# Side-chain edits in a minibinder against a Methylobacteriaceae exonuclease domain-containing protein

A surface of loops and short helices, rich in arginine and proline, poses a mixed chemical problem. A binder must pair charges and backbone groups that water already solvates well, while fitting nonpolar side chains against small, rigid rings. The site examined here belongs to an exonuclease domain-containing protein from Methylobacteriaceae, and the binder is a 66-residue miniprotein. All structures and binding effects described are predicted by computation, and none is measured in the laboratory.

Target sequence: MFAAFDTETTGTPAPGLPLRHPRQPRVVEIGCVLYRPDGEVVDTFRSFLRPDGFTIPMEMRDLHGITVSAARRQGIPAAEAFGRLRAFLAGAGRIAIHFVPFDATMVAIEIAFGSPDPFGPGREFACTSAAAGAAVRGGGHLALDEACAGLLGRPPRRHHRALPDALDAMDLSLALERSGHLRTFDPERP

Starting binder: MKKKYPPSITFTKKGNIYTYRVRGSKGQEDVIRLGNDDMDIDDPEDVEDTLQEAKTLAEGLLEYMQ

In silico complex, binder last:
Amino acid sequence: MFAAFDTETTGTPAPGLPLRHPRQPRVVEIGCVLYRPDGEVVDTFRSFLRPDGFTIPMEMRDLHGITVSAARRQGIPAAEAFGRLRAFLAGAGRIAIHFVPFDATMVAIEIAFGSPDPFGPGREFACTSAAAGAAVRGGGHLALDEACAGLLGRPPRRHHRALPDALDAMDLSLALERSGHLRTFDPERP
Amino acid sequence: MKKKYPPSITFTKKGNIYTYRVRGSKGQEDVIRLGNDDMDIDDPEDVEDTLQEAKTLAEGLLEYMQ
């Protein structure tokens, strides 16, 4: 069983600040898909996270379309969302993410603010952004729209929304594995 | 030699623009503006709830400025 995962947020992490700093960005949407290695989608998970002590910058609202009122009305507490995500991911041996450094840092921020760790031990991660960069340009990272165009011959489903972007990361992971460009790693085995 | 300031959070409203100004004891400042290009106020029925979240953010910033 494999998974792909994506977040939408209030900004980009501030590396010069502690993870629990009030100016760190926060997660407002999560999306995840469980799928078999052959590409069969088994289940999906999507949630808005309720704002708690933060708001959404207009630049980010313009990017992903998530308003603070929608996140408040439709969202659940971050700790509850991450607890549900942990249960959803329990059977997945691999988690594909388009640009792992971003989403991994966002997860670390939410853990620092009190959410449970949604990832357990014994997981491999795959960065589809880095693998796409290697496959198409010989290195670096590709943005999701560039990777979808170059490797799938199509645009993203609905870029800047968490579940559609997670589904695109799934498709990229499958294509990159078939072409021999997918690399996996276990953060507990450097 | 460094002058200490009284820590404060001040709130102002000018038209539809709401501002929390945070000042720490060592002269640190931060500003949270809502209803302009900075922070989202998308639903007038939710203004009070959105301002409460921004106030909580301002309070957290002040704690880090101590």
């Amino acid at each position: 069983m494999f998974a792909a995962f994506d977040t939408e947020t209030t900004g980009t992490p501030a590396p010069g600040l502690p993870l629990r700093h009030p100016r760190q960005p926060r997660v407002v949407e999560i999306g995840c898909v469980l799928y078999r290695p052959d590409g069969e989608v088994v289940d999906t998970f999507r949630s808005f996270l309720r704002p708690d002590g933060f708001t959404i910058p207009m630049e980010m609202r313009d990017l992903h379309g998530i308003t603070v009122s929608a996140a408040r009305r439709q969202g659940i507490p971050a700790a509850e969302a991450f607890g549900r995500l942990r249960a959803f991911l329990a059977g997945a041996g691999r988690i594909a993410i388009h640009f792992v450094p971003f989403d991994a840092t966002m997860v670390a921020i939410e853990i620092a603010f009190g959410s449970p760790d949604p990832f357990g031990p014994g997981r491999e991660f795959a960065c589809t952004s880095a693998a796409a960069g290697a496959a198409v340009r010989g290195g670096g990272h590709l943005a999701l729209d560039e990777a979808c165009a170059g490797l799938l011959g199509r645009p993203p489903r609905r870029h800047h929304r968490a579940l559609p972007d997670a589904l695109d990361a799934m498709d990229l992971s499958l294509a990159l594995e078939r072409s021999g460009h997918l690399r996996t790693f276990d953060p507990e085995r450097p | 030699m460094k002058k200490k300031y009284p820590p404060s959070i001040t709130f102002t409203k000018k038209g539809n623009i709401y501002t929390y100004r945070v000042r720490g004891s060592k002269g640190q400042e931060d500003v949270i503006r809502l209803g302009n290009d900075d922070m989202d106020i998308d639903d007038p029925e939710d203004v009070e709830d959105t301002l409460q979240e921004a106030k909580t953010l301002a309070e957290g910033l002040l704690e880090y400025m101590q």

The binder meets the target through its third strand, the following loop and its helix. Each trial edits the template, meaning the best design so far, and is compared with it.

## 1. D46->L

D46->L is predicted to weaken binding. In the starting template, D46 on the binder helix rests against target S69 and forms salt bridges with target R72 and R73. Leucine has a similar branched shape but no charge, and the variant has no reliable docked model. Loss of the acidic partner for these arginines is a plausible cause.

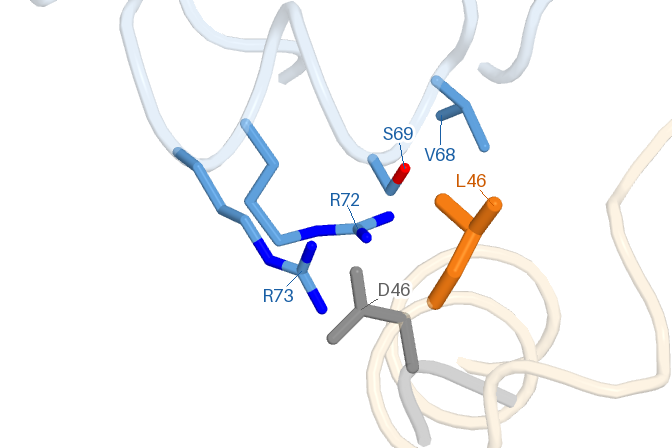
D46->L is overlaid on the template's pose near target V68, S69, R72 and R73, with the old side chain gray, the new one orange and target residues blue. Dashes in these pictures mark polar contacts in a single prediction; some don't hold up in repeat predictions, and the text doesn't count them.

## 2. L34->H/D46->T

Together, L34->H/D46->T are predicted to weaken binding. Binder L34, on the third strand, only grazes target T55, whereas D46 holds the arginine pairings. Threonine can hydrogen-bond but cannot replace the negative charge. That may explain the result, although the variant cannot be placed with confidence and the histidine may also contribute.

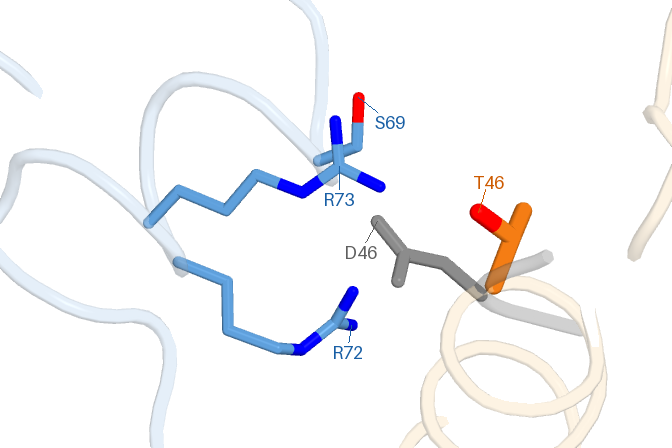
D46->T is overlaid on the template's pose beside target S69, R72 and R73.

## 3. L61->D

The edit L61->D is predicted to weaken binding. Binder L61, late in the helix, lies against target P22 and R23. Aspartate could in principle pair with the arginine, but no dependable binding geometry emerges. The likely cost is replacing a nonpolar contact on the proline ring with a group that prefers water.

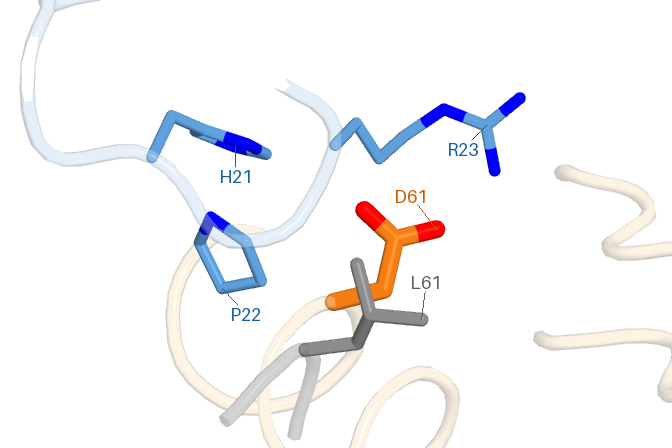
L61->D is shown with target H21, P22 and R23.

## 4. L61->Y

For L61->Y, the prediction is weaker binding. Tyrosine offers ample nonpolar surface for target P22 and R23, yet the variant's position on the target is uncertain. Its long, rigid ring may not fit where leucine does, suggesting that shape matters here as well as polarity.

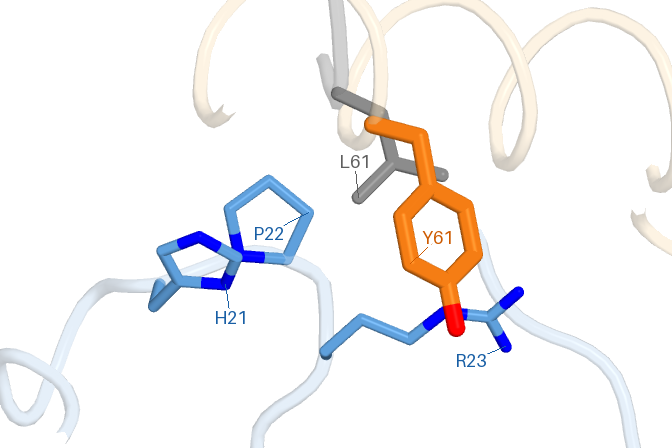
L61->Y is superimposed on the template's pose near target H21, P22 and R23.

## 5. Y64->N

Y64->N, near the end of the binder helix, is predicted to weaken binding. The tyrosine covers target H21 and P22 and hydrogen-bonds to the backbone of target R20. Asparagine is shorter and has no ring, so it probably cannot reproduce these contacts. No trustworthy model of the variant complex is available to check this.

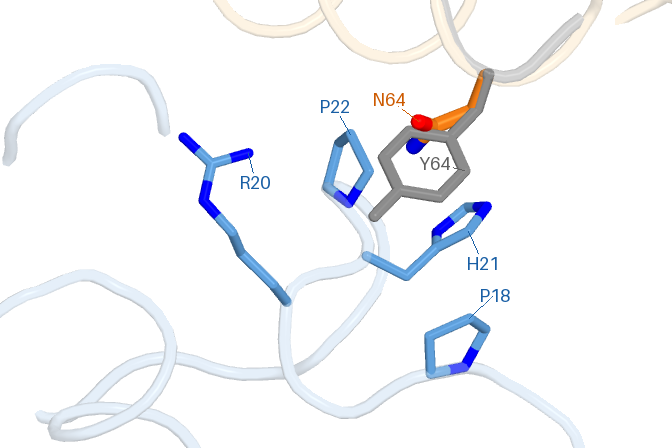
Y64->N is laid onto the template's pose beside target P18, R20, H21 and P22.

## 6. D30->T

With D30->T, binding is predicted to weaken. Binder D30, on the third strand, forms a salt bridge with target R23, which also hydrogen-bonds to the backbone of binder V31. Threonine suits a strand but is neutral, and the variant finds no well-defined placement. The charge pair may help hold the arginine against the strand.

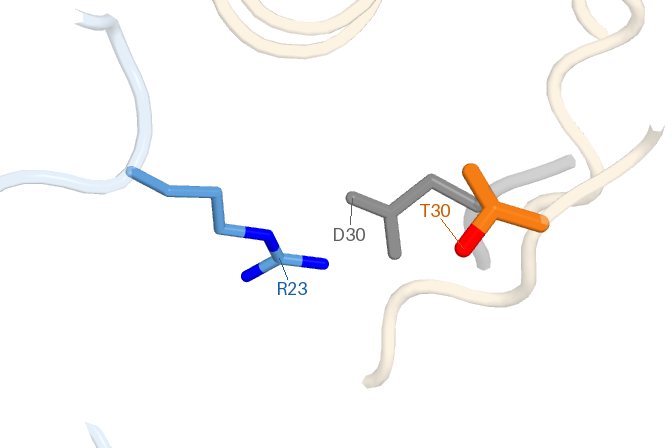
D30->T is overlaid on the template's pose next to target R23.

## 7. R33->P/L61->I

R33->P/L61->I is predicted to strengthen binding greatly, and this variant becomes the template. Binder position 33, on the third strand, has no persistent target contact before or after, and I61 sits against target P22 and R23 as leucine did. Elsewhere, binder D37 gains a backbone-to-backbone hydrogen bond with target M58, while binder D40 loses its packing there. Binder D46 gains a salt bridge with target R61, and binder E53 now touches target V68.

Proline removes a positive charge and restricts the backbone, while isoleucine alters the shape of a nonpolar contact. Either could reseat the binder, and the trial does not separate them.

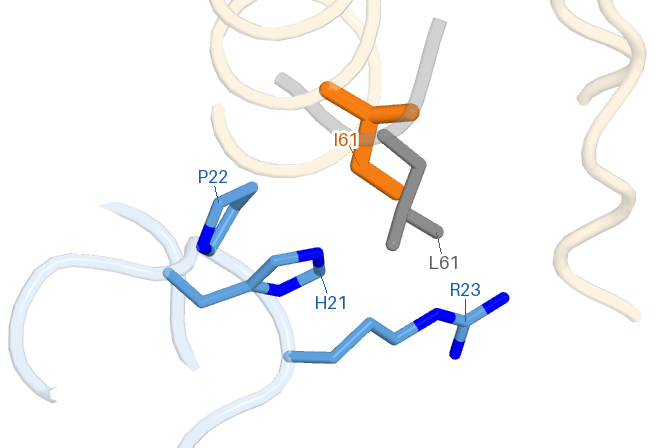
L61->I is shown against target H21, P22 and R23.

## 8. D46->E

D46->E is predicted to strengthen binding and is carried forward. In the template, binder D46 pairs with target R61 and hydrogen-bonds to the backbone of target S69. Glutamate keeps the salt bridge and trades the hydrogen bond for packing against target T67, while binder E53 loses its contact with target V68. Given the leucine and threonine results, the position appears to favor an acid, and the extra methylene may give it a more comfortable reach.

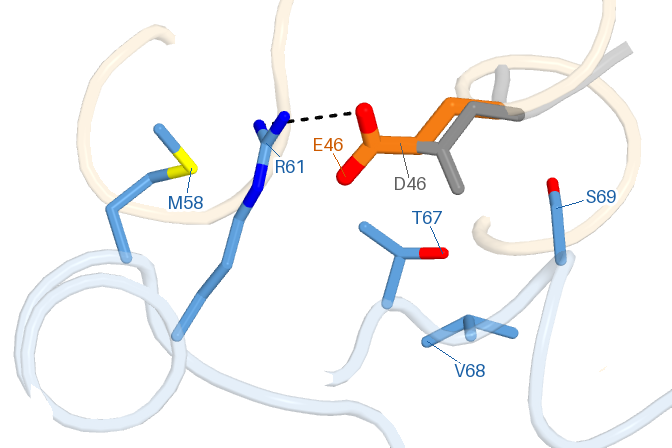
D46->E appears among target M58, R61, T67, V68 and S69.

## 9. E53->L

E53->L is predicted to weaken binding sharply. Binder E53, in the middle of the helix, lies against target P51 and R72, forms a salt bridge with that arginine and hydrogen-bonds to the backbone of target G53. Leucine retains the packing and adds target V68, but loses both polar interactions. The added nonpolar contact seems a poor substitute for the carboxylate.

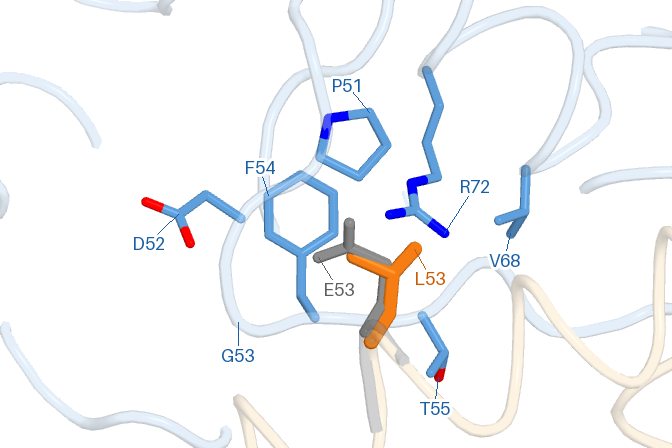
E53->L is shown with target P51, G53, V68, R72 and their neighbors.

## 10. D37->I/E53->I

The pair D37->I/E53->I is predicted to weaken binding greatly, leaving no credible docked arrangement. Binder D37, in the loop, bonds to target M58 through its backbone, which isoleucine could also do in principle. At binder position 53, isoleucine removes the carboxylate that engages target G53 and R72. That loss is consistent with trial 9, but a cost from the loop edit cannot be excluded.

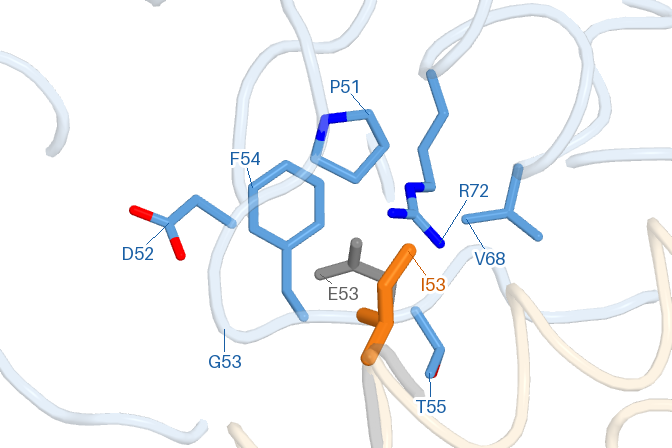
E53->I is drawn with nearby target residues, including P51, G53, V68 and R72.

## 11. D38->A

D38->A is predicted to leave binding about the same, and the template is retained. Binder D38, in the loop, only skims target I56, P57 and M58, and alanine stays in marginal contact with target I56 and M58. With no salt bridge to lose, this acid appears dispensable.

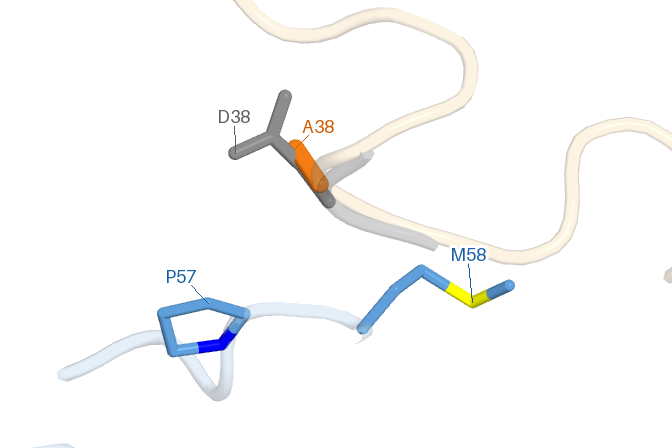
D38->A is shown beside target P57 and M58.

## 12. D37->K

The charge reversal D37->K is predicted to strengthen binding and joins the template. Both residues make the same main-chain hydrogen bond with target M58, so this contact does not explain the gain. One possibility is that lysine eases repulsion within the binder's aspartate-rich loop.

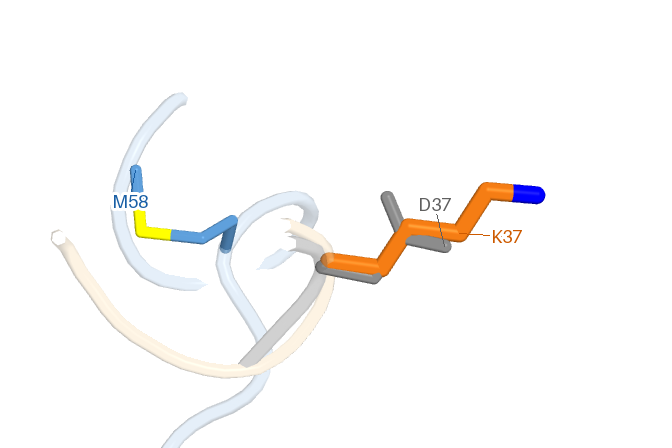
D37->K is shown next to target M58.

## 13. E45->D/L57->Q

E45->D/L57->Q is predicted to weaken binding. Early in the binder helix, E45 rests on target S69 and pairs with target R73. Aspartate loses both contacts, keeping only the hydrogen bond from its backbone to target S69. Binder L57 packs against target P22, whereas glutamine hydrogen-bonds to that proline's backbone and lies against target G53. The new polar bond apparently does not offset the losses, though either edit could be responsible.

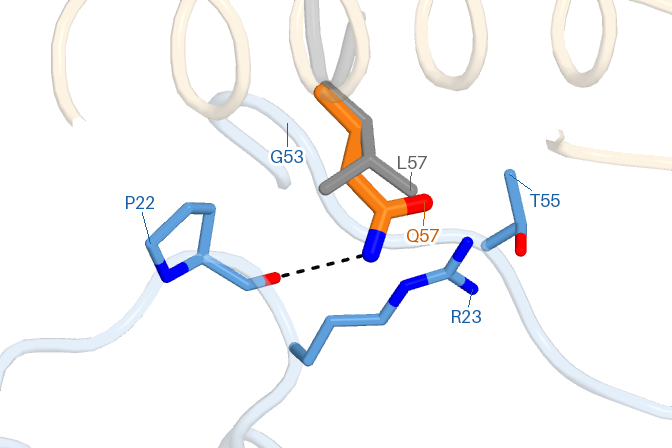
L57->Q appears with target P22, R23, G53 and T55.

## 14. E45->G

After E45->G, predicted binding is essentially unchanged, so the template stands. Glycine hardly reaches target S69 and gives up the salt bridge with target R73, and binder Q52 loses its hydrogen bond to target R72. These contacts therefore seem to add little net benefit. By inference, L57->Q is the likelier source of the decline in trial 13.

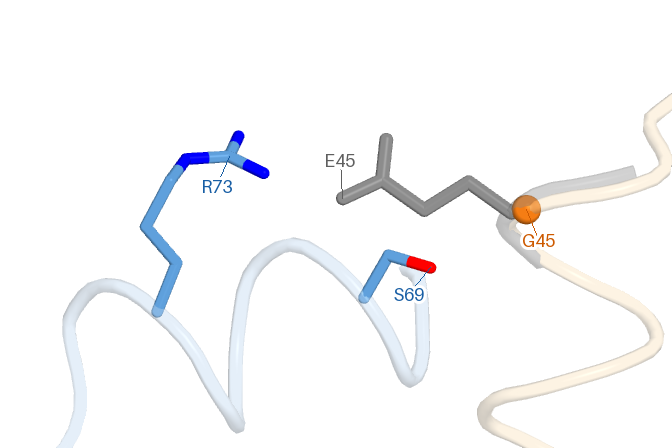
E45->G is shown near target S69 and R73.

## 15. E46->S/E53->A

Combining E46->S/E53->A is predicted to weaken binding severely. In the current template, binder E46 lies along target T67 and V68 and hydrogen-bonds to the backbone of target V68 and S69, as well as to that serine's side chain. Binder S46 merely brushes target S69. Binder A53 loses the polar links to target G53 and R72 and keeps only glancing contacts.

Nearby contacts also shift: binder K37 gains packing on target M58, for example, while binder T50 loses it on target T55. Removing two long acidic side chains probably drives the decline, in unknown shares.

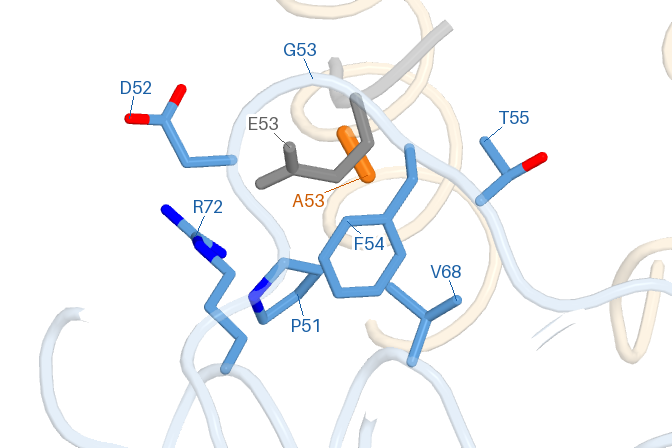
E53->A is shown among target P51, G53, F54, T55, V68 and R72.

## 16. E46->S/E63->A

E46->S/E63->A is predicted to weaken binding greatly, and the complex cannot be modelled reliably. Binder E63, late in the helix, has no lasting target contact, while serine at binder position 46 is probably too short to maintain the bonds to target V68 and S69. Because binder E53 is intact, the result points toward E46 mattering in its own right, although an indirect effect of E63->A remains possible.

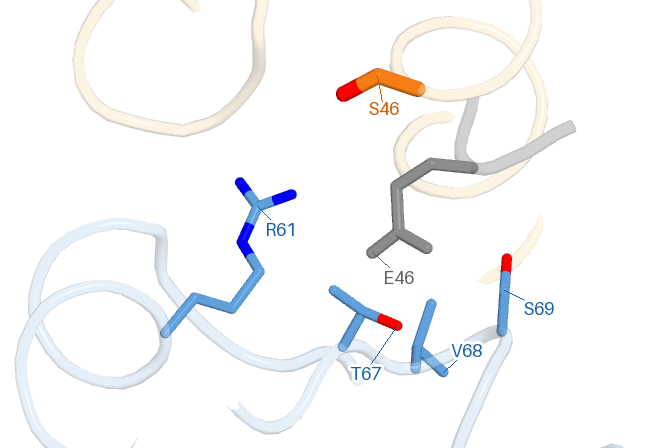
E46->S is drawn with target R61, T67, V68 and S69.

## 17. E53->R

For E53->R, binding is predicted to weaken sharply. Binder E53 accepts a hydrogen bond from the backbone of target G53 and pairs with target R72. Arginine cannot serve as that acceptor and would bring a bulky positive group near another. The variant has no convincing bound geometry, so this repulsion is an inference.

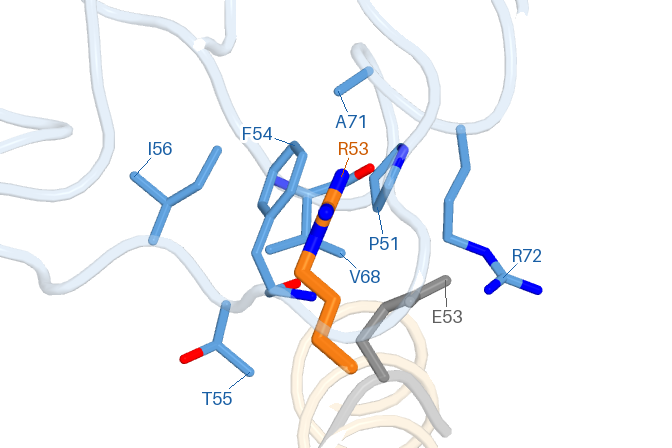
E53->R is overlaid on the template's pose near target P51, F54, T55, I56, V68, A71 and R72.

## 18. N36->Y/E45->Q

N36->Y/E45->Q is predicted to have little effect on binding and is not carried forward. At binder loop position 36, asparagine and tyrosine both only graze target M58. Binder Q45 loses the salt bridge with target R73 and keeps just a faint contact with target S69, consistent with the tolerance of glycine there.

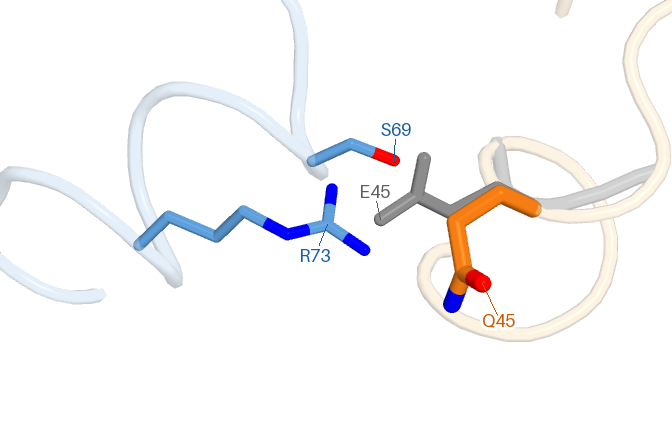
E45->Q is shown beside target S69 and R73.

## The final design and what the target favors

The best design is the template from trial 12, carrying R33->P/D37->K/D46->E/L61->I. It is predicted to bind far more strongly than the start, and its interface is modelled with confidence.

Final binder: MKKKYPPSITFTKKGNIYTYRVRGSKGQEDVIPLGNKDMDIDDPEEVEDTLQEAKTLAEGILEYMQ

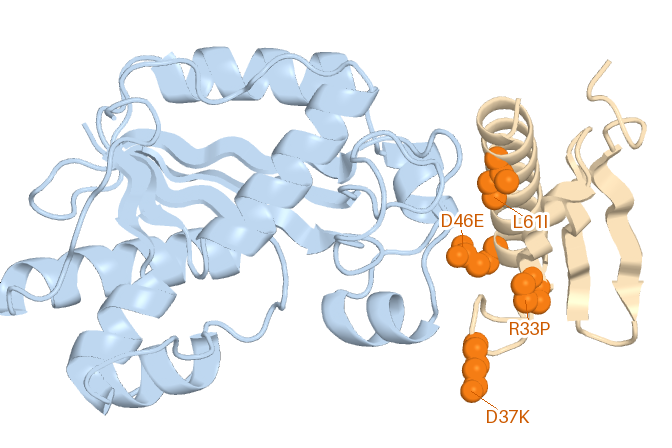
The final complex shows the target in pale blue and the binder in pale orange, with side chains that differ from the start as orange spheres.

The predictions favor acids at specific binder positions: E53 for target G53 and R72, E46 for target T67 to S69, and D30 for target R23. Variants with nonpolar, small neutral or positive replacements among these positions all fare worse. Around target P22, the predictions favor a compact aliphatic residue at binder position 61, tyrosine at 64 and probably leucine at 57. Aspartate or tyrosine at 61 and a short polar residue at 64 are best avoided.

Backbone hydrogen bonds from binder V31 to target R23 and from binder K37 to target M58 add to the modelled interface. Lysine is preferred to aspartate at binder position 37, P33 and I61 are supported only as a pair, and positions 36, 38 and 45 appear tolerant. Despite this site's many arginines, negative charge is not favored everywhere. In these predictions it matters most where a carboxylate also hydrogen-bonds to the target's backbone.